# Design review: an antibody Fv against a betaproteobacterial HIT domain

The binder covers a surface of this HIT domain where a short strand lies beside helices, with loops along the margin. The strand and helices offer aromatic and aliphatic side chains, while the loops add charged groups and exposed backbone.

Target: MQHHAPSPYLCPFCAIAAGAESDAVVFNDGKAIGVLGLHQKVGNEGHILVMPVGHFENLYELPSELTGHLFLVTQLLARGIKRAFGTDGITVLQNNEPAGDQDVWHAHIHVIPRFTGDQFHARQGAFMPLAERAKLATTIRAALQSAGT

Starting Fv: VH: DVQLQESGPSLVKPSQTLSLTCSVTGDSNIFMSRSWIRKFPGNRLEYMGYVGLLDYTYYNPSLKSRISITRDTSKNQYYLDLNSVTTEDTATYYCANSNFDYWGQGTLVTVSA VL: DIVLTQSPATLSVTPGNSVSLSCRASQSIGSSLHWYQQKSHESPRLLIKYADILESGIPSRFRGRGRGTRFRLSINSVETEDFGMYFCQQNYDLIDTFGGGTKLEIK

Predicted starting complex, target first:
């Protein structure tokens, strides 16, 4: 398989797995992490990323059982986001390679809060500081705990 | 502070089932999966498996037909059952968070007639 | 399974001298390699995570490096409290594995 990451690659998601930006993390079971993305769209705040702790560049390189685990985590977090923000829907997507819109070379699944009429595809995300992402993370964690998991 | 502690018998006879309990206190992360690891007399470590989200388990293939790892989330306890033990299963058994930041104290289990 | 091979099995050192321990993986695991210390009658203690990140509270004389299949743990100016077993561990996939260990002992 062709790799697209530069050599060397300072992977930001490996840094998160090692403890960076822990205030933005909403899920960590030692195998997978759910974290608030750096960029958030106004009106769709609560966009999280689900990723393995190990470095796999894309979907094709994930071991099959880890792939299944990531999607179970995605399901859990989608329910949490829906409860936390009262969404009308959830978009789940996973991008591979530059033509597939991948821009971080560590496999990750997007879980995005959606609302009727939200104009999601017409808007661009903006950087959200860690302190603000931490507030969103607190809300999401609370929703996950109240669900009784 | 996260604390893990193993408990169970220190002596088990060959062909019996080894059963251990890991009790966890002080952990606010309700999603953390927990793993069992053992250390043989020669200081070799072996990862045995874990239990986590939705009671999903992963087991080391070398143990797959003999091992069962379960949990009781209301007690925050994690259990190891290893069936049909032999003297080669003599080891110190540890439980740990699956990112291995916290380990239990370990419990020595001797398998002998 | 990903096999981790540690060498040497035993390393004898006079306190004050520096040492380097080796861990080799049977396949590339990126930076997903972690180092533990285990002293007699104690549980393993995390020293280095993700090849080169020092865990909080660990003395700066410990240093990790490596990527892919070859990793090293260095201890500058070994102190008497450093003697014991050292293990590497990988978490690249769902099934973790450990190296066989290096015993660091007083010369």
């Amino acid at each position: 398989m062709q790799h697209h990451a530069p050599s060397p690659y300072l992977c930001p998601f490996c840094a998160i797995a090692a403890g960076a930006e822990s205030d933005a993390v909403v899920f960590n079971d030692g195998k997978a992490i759910g974290v608030l993305g750096l960029h958030q769209k106004v009106g769709n705040e609560g966009h999280i990323l689900v990723m393995p702790v190990g470095h796999f560049e894309n979907l094709y390189e994930l071991p099959s059982e880890l792939t299944g685990h990531l999607f179970l985590v995605t399901q859990l977090l989608a329910r949490g986001i829906k409860r936390a923000f009262g969404t009308d829907g959830i978009t789940v997507l996973q991008n591979n390679e530059p033509a597939g819109d991948q821009d971080v070379w560590h496999a990750h699944i997007h879980v995005i809060p959606r609302f009727t009429g939200d104009q999601f595809h017409a808007r661009q995300g903006a950087f959200m500081p860690l302190a603000e992402r931490a507030k969103l993370a607190t809300t999401i964690r609370a929703a996950l705990q109240s669900a009784g998991t | 502070d996260v604390q893990l502690q193993e408990s169970g018998p220190s002596l088990v006879k060959p062909s019996q089932t080894l059963s251990l309990t890991c009790s966890v206190t002080g952990d606010s992360n309700i999603f953390m999966s927990r793993s069992w690891i053992r250390k043989f007399p020669g200081n070799r470590l072996e990862y045995m498996g874990y239990v986590g989200l939705l009671d999903y388990t992963y087991y080391n293939p070398s143990l797959k037909s003999r091992i069962s790892i379960t949990r009781d989330t209301s007690k925050n306890q994690y259990y190891l059952d290893l069936n049909s033990v032999t003297t080669e299963d003599t080891a110190t058994y540890y439980c740990a968070n699956s990112n291995f930041d916290y380990w239990g104290q370990g419990t020595l289990v001797t398998v002998s007639a | 399974d990903i096999v981790l091979t540690q060498s040497p099995a035993t390393l004898s050192v006079t306190p004050g001298n520096s040492v380097s321990l080796s861990c080799r993986a049977s396949q590339s695991i990126g930076s997903s390699l972690h180092w533990y210390q285990q002293k007699s009658h104690e549980s393993p203690r995390l020293l280095i995570k993700y090849a080169d990140i020092l865990e909080s509270g660990i003395p700066s004389r410990f240093r990790g490096r490596g990527r892919g299949t070859r990793f090293r743990l260095s201890i500058n100016s070994v102190e008497t409290e450093d003697f014991g077993m050292y293990f590497c561990q990988q978490n690249y996939d769902l099934i973790d594995t450990f190296g066989g260990g290096t015993k660091l002992e007083i010369k």

All structures here are computed, and every outcome is a prediction drawn from them, not a measurement. Binder residues carry VH or VL and are numbered sequentially along each chain; unprefixed residues are the target's. Each candidate is compared with the parent, the best design so far.

## CDR-H1 and the VL loops beside H55

The first candidate combines VL S32→Y and VL N91→S. In the parent, VL S32 grazes G54 and H55, and VL N91 grazes V53 and G54. The predicted call is that the pair greatly reduces binding, and it is dropped. The complex cannot be modelled reliably. Tyrosine may be too bulky so near the target's loop, but neither edit is isolated.

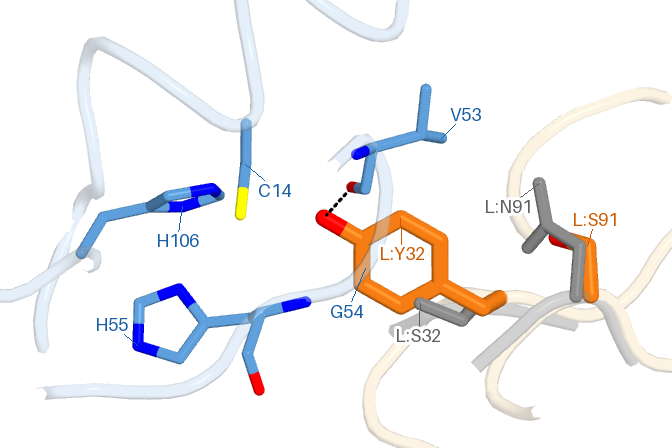
VL S32→Y and VL N91→S near V53, G54 and H55, with old side chains gray, new ones orange and target residues blue. Only one of the repeated predictions is pictured each time, with dashes for its possible hydrogen bonds; only those that persist from model to model count as bonds in the text.

VH F31→G comes with VH S33→I. The phenylalanine rests against F27 and L144, and the serine just reaches D29. Predicted affinity falls, so the parent stays. Isoleucine packs against D29, but glycine hardly meets F27, and VH I30 loses Q145. The new packing probably cannot repay the loss of a ring from a hydrophobic patch.

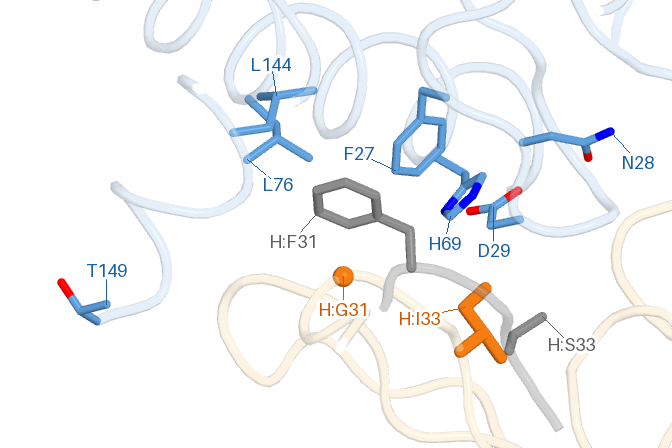
VH F31→G and VH S33→I with F27, D29 and L144.

VL G30→S alters a residue with no consistent target contact. This candidate is predicted to bind more tightly and becomes the parent. Serine brushes H55, and VH L53 gains contact with H69. The small side chain may also steady CDR-L1, since serine allows fewer backbone conformations than glycine.

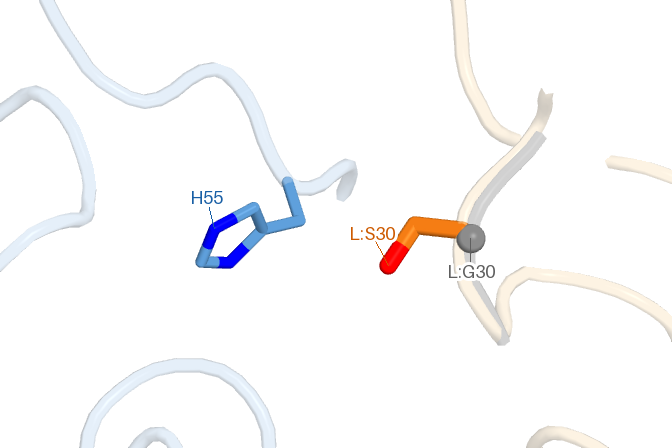
VL G30→S beside H55.

VH I30→P and VL S30→T replace residues that lightly touch Q145 and H55, respectively. The pair is predicted to reduce affinity and is set aside. Both new residues pack more fully, and contacts form with R141 and D29. However, VH N29 loses its hydrogen bond to the N28 backbone, VH F31 leaves L76, and VH M32 leaves D29. These losses suggest that proline distorts CDR-H1.

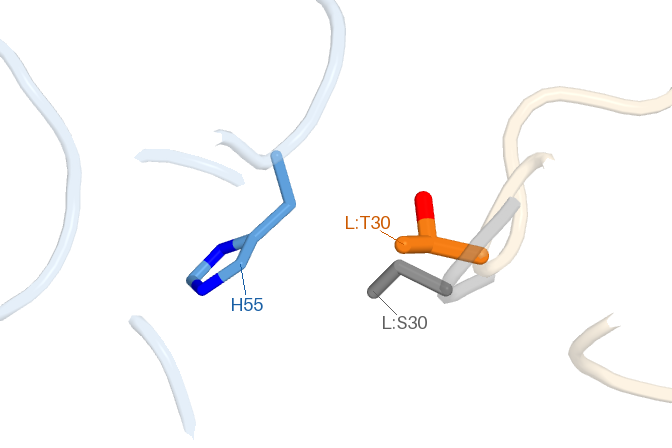
VL S30→T beside H55.

## CDR-L3 and the loops bearing F56 and K31

VL Y92→N replaces a ring that lies against G54, H55 and F56, on a residue that hydrogen-bonds to the H55 backbone. Modelled binding is weaker than the parent's, so tyrosine stays. Asparagine keeps only the F56 contact, probably because it is too short to span this loop.

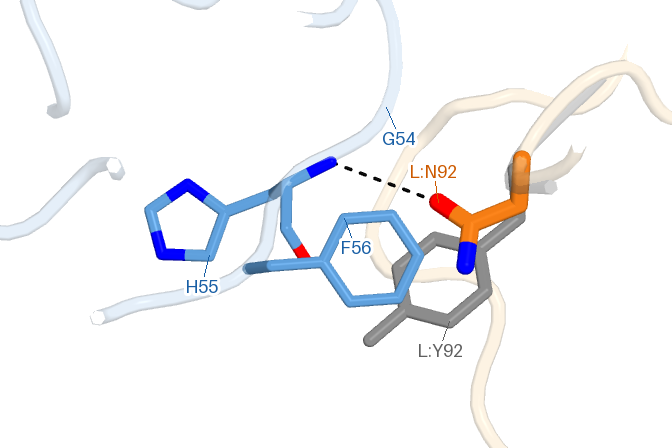
VL Y92→N with G54, H55 and F56.

VH Y50→T is paired with VL L94→R. The tyrosine leans on K31, while the leucine contacts K31, E65 and H69 and bonds to K31 through its backbone. The prediction is a large loss of binding, and neither edit is kept. No dependable pose emerges. Arginine could repel K31 despite the nearby E65, and threonine offers less packing surface than tyrosine.

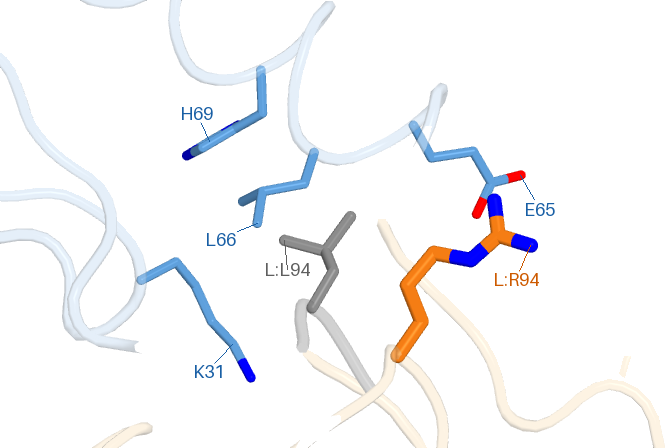
VL L94→R, laid onto the parent's pose, with K31, E65, L66 and H69.

## CDR-H1 along the strand and its turn

VH M32→K changes a side chain that sits against D29. Computed affinity falls, and methionine is retained. Lysine forms no salt bridge with the aspartate, nor any lasting contact. The hydrogen bond from VH N29 to N28 disappears, as does the backbone pairing of VH S33 with D29. The loop's fit apparently matters more here than an opposite charge.

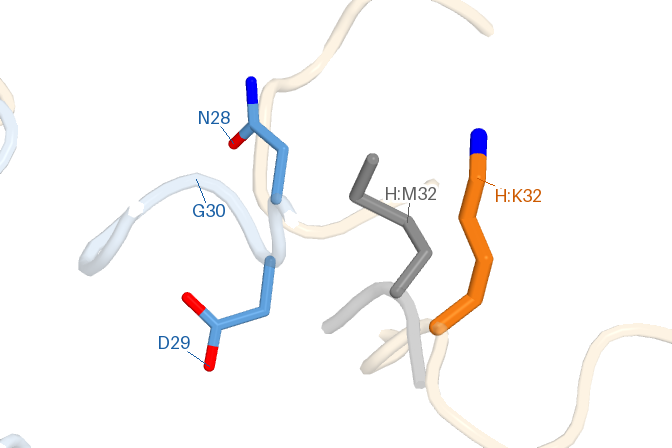
VH M32→K with N28, D29 and G30.

VH I30→P now appears alone, replacing the isoleucine that skims Q145. It is flagged as probably far looser than the parent in the model, and is discarded. The pose shifts while proline still only skims Q145. The earlier proline candidate's gains at R141 and D29 recur, along with its losses at N28, L76 and D29, supporting the idea that a constrained backbone misplaces CDR-H1. The milder result in that pair hints that VL S30→T offset some of the cost.

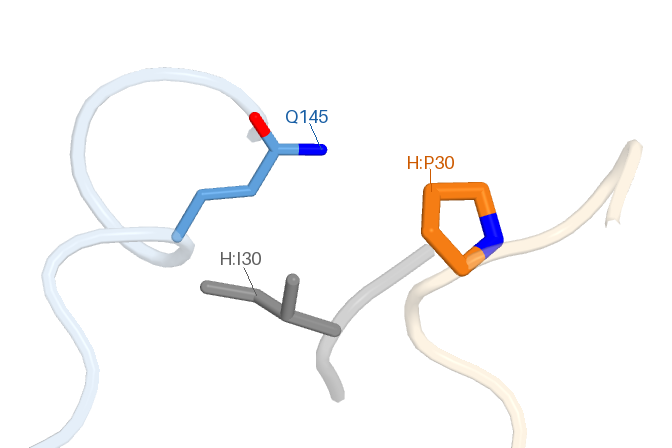
VH I30→P near Q145, with the parent laid onto the new pose.

VH F31→M exchanges the ring nestled among F27, L76 and L144 for a flexible chain. This is predicted to reduce affinity, so the parent stands. Methionine holds F27 and L144 but misses L76, and neighbouring CDR-H1 contacts with N28 and D29 lapse. Gains elsewhere, at G148, H69 and L76, do not compensate. The ring's shape may help seat the whole loop.

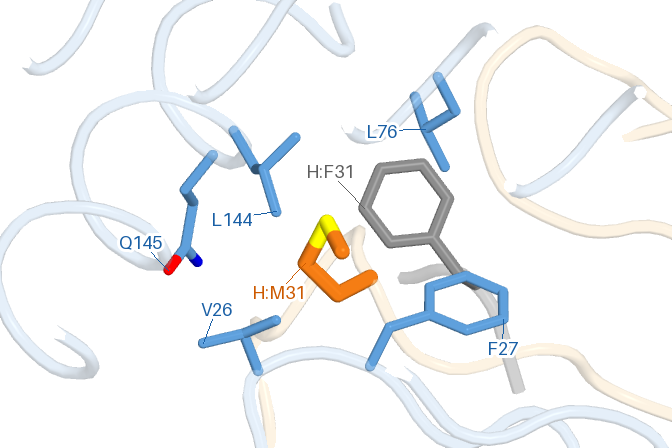
VH F31→M with F27, L76 and L144.

## The helical face and its charged border

VH L53→F arrives with VL I53→V. The leucine packs against H69, L72 and V73, whereas the isoleucine scarcely meets A18. Predicted binding is stronger, and both edits pass into the parent. Phenylalanine keeps the helix contacts and adds F27 and L76, while valine remains marginal at A18. Better filling between strand and helix is the likely reason, although the edits are not tested separately.

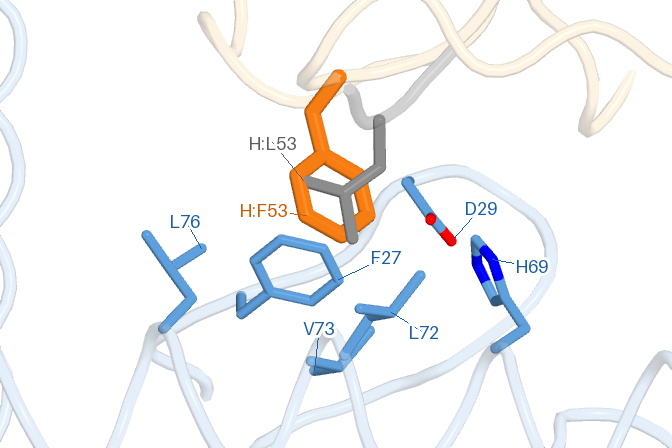
VH L53→F with F27, H69, L72, V73 and L76.

VH F31→S and VL D96→W replace, respectively, the ring against F27, L76 and L144 and the aspartate salt-bridged to K31. The computed call is sharply reduced binding, and the pair is dropped. There is no trustworthy pose to inspect. Removing a hydrophobic anchor and a charge pair together could explain this, but their shares are unknown.

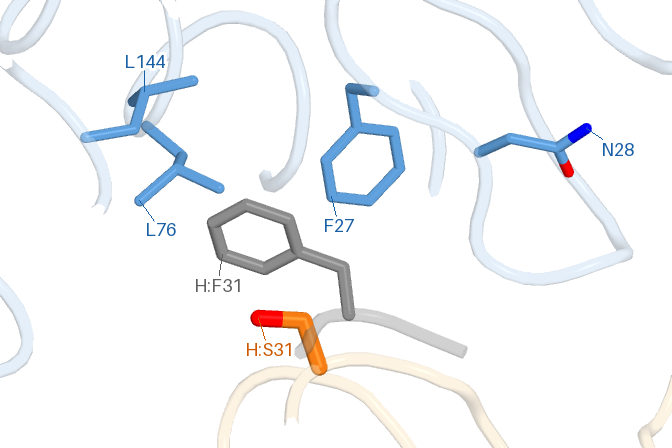
VH F31→S, laid onto the parent's pose, with F27, L76 and L144.

VH F53→G accompanies VL L94→Y. The ring bridges F27 and the helix from H69 to L76, and the leucine contacts K31, E65, L66 and H69. Expected affinity falls steeply, leaving the parent unchanged. The model cannot place this binder with confidence. Glycine presumably empties the hydrophobic site, and tyrosine may crowd the space that leucine fits.

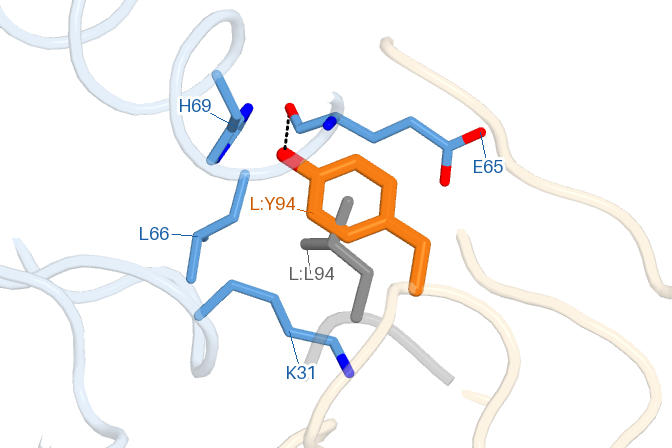
VL L94→Y with K31, E65, L66 and H69.

VL D93→G alters the residue resting on P63. The candidate is predicted to be looser than the parent and is not kept. Glycine loses P63 and only grazes K31. Lost packing and a more mobile CDR-L3 are both plausible causes.

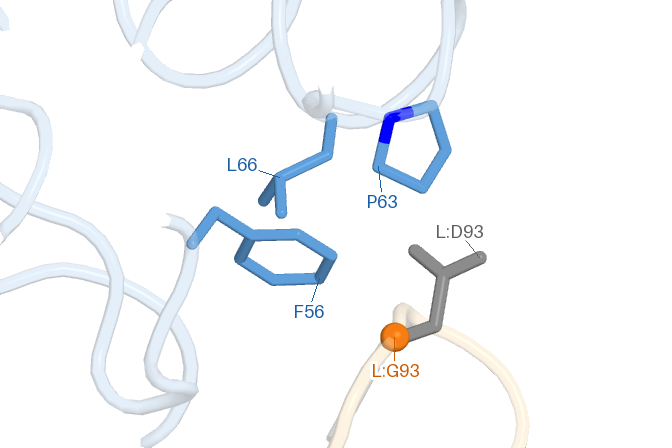
VL D93→G with F56, P63 and L66.

VH L54→F enlarges a residue that makes no persistent target contact. It is predicted to reduce affinity, so leucine remains. The ring reaches L76, and VL Y50 gains a hydrogen bond to the V53 backbone. These added contacts do not explain the decline.

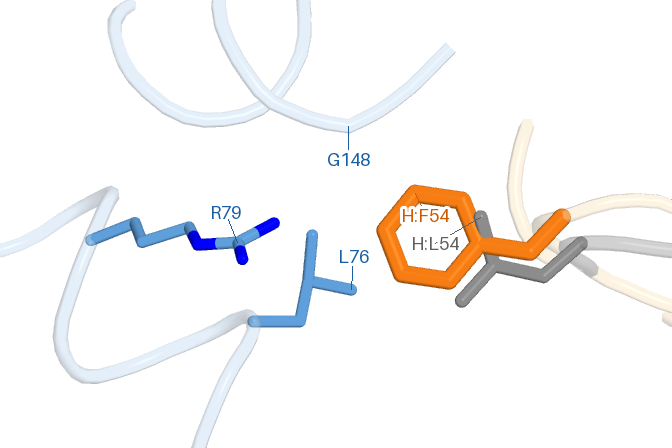
VH L54→F with L76, R79 and G148.

VL N91→V is combined with VL I95→L. The asparagine lightly touches G30 and V53, and the isoleucine has no regular partner on the target. Modelled binding is stronger than the parent's, and both edits are kept. Valine makes no stable contact, and leucine only brushes E65. Elsewhere, VH M32 and VH N99 gain G30, and VH Y58 hydrogen-bonds to E65, while VH Y50 loses K31 and VL contacts with A17 and A18 lapse. The pair may act indirectly, by adjusting how the loops sit.

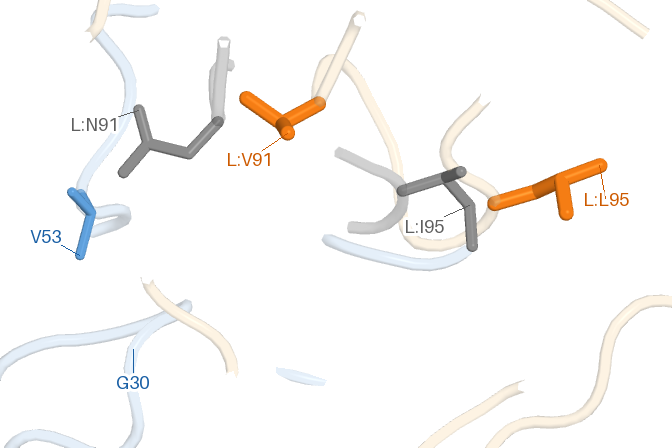
VL N91→V and VL I95→L with G30 and V53.

## The whole interface

The best design carries VH L53→F, VL G30→S, VL I53→V, VL N91→V and VL I95→L. It is predicted to bind far better than the starting Fv, with a confidently modelled interface.

Final Fv: VH: DVQLQESGPSLVKPSQTLSLTCSVTGDSNIFMSRSWIRKFPGNRLEYMGYVGFLDYTYYNPSLKSRISITRDTSKNQYYLDLNSVTTEDTATYYCANSNFDYWGQGTLVTVSA VL: DIVLTQSPATLSVTPGNSVSLSCRASQSISSSLHWYQQKSHESPRLLIKYADVLESGIPSRFRGRGRGTRFRLSINSVETEDFGMYFCQQVYDLLDTFGGGTKLEIK

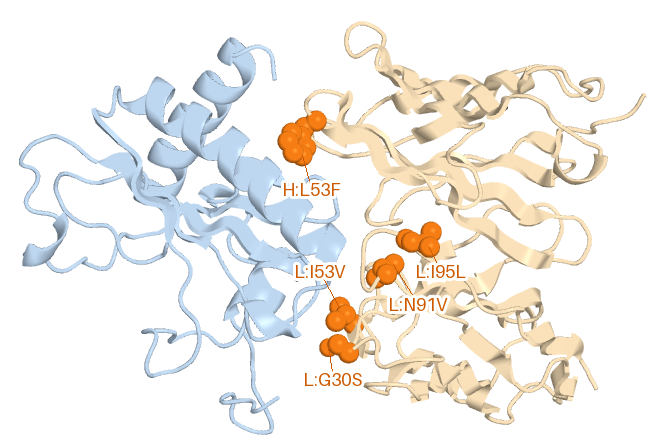
The final complex, with the target pale blue, the binder pale orange and side chains that differ from the start as orange spheres.

The predictions favor phenylalanines at VH 31 and VH 53, sharing F27 and L76 and extending to L144 and the H69 helix, respectively. They also favor a CDR-H1 that keeps VH I30 and VH M32, with VH N29 and VH S33 hydrogen-bonded to the backbone of N28 and D29.

In CDR-L3, the preferred arrangement is tyrosine at VL 92 against F56, aspartate at VL 93 against P63, leucine at VL 94 against E65 and L66, and aspartate at VL 96 paired with K31. Support for the last two rests on modelled contacts and paired edits. Serine is favored over glycine at VL 30, and valine and leucine are favored together at VL 91 and VL 95.

The predictions disfavor proline at VH 30, lysine at VH 32, phenylalanine at VH 54, tyrosine at VL 32 combined with serine at VL 91, and removal of the rings that carry the interface.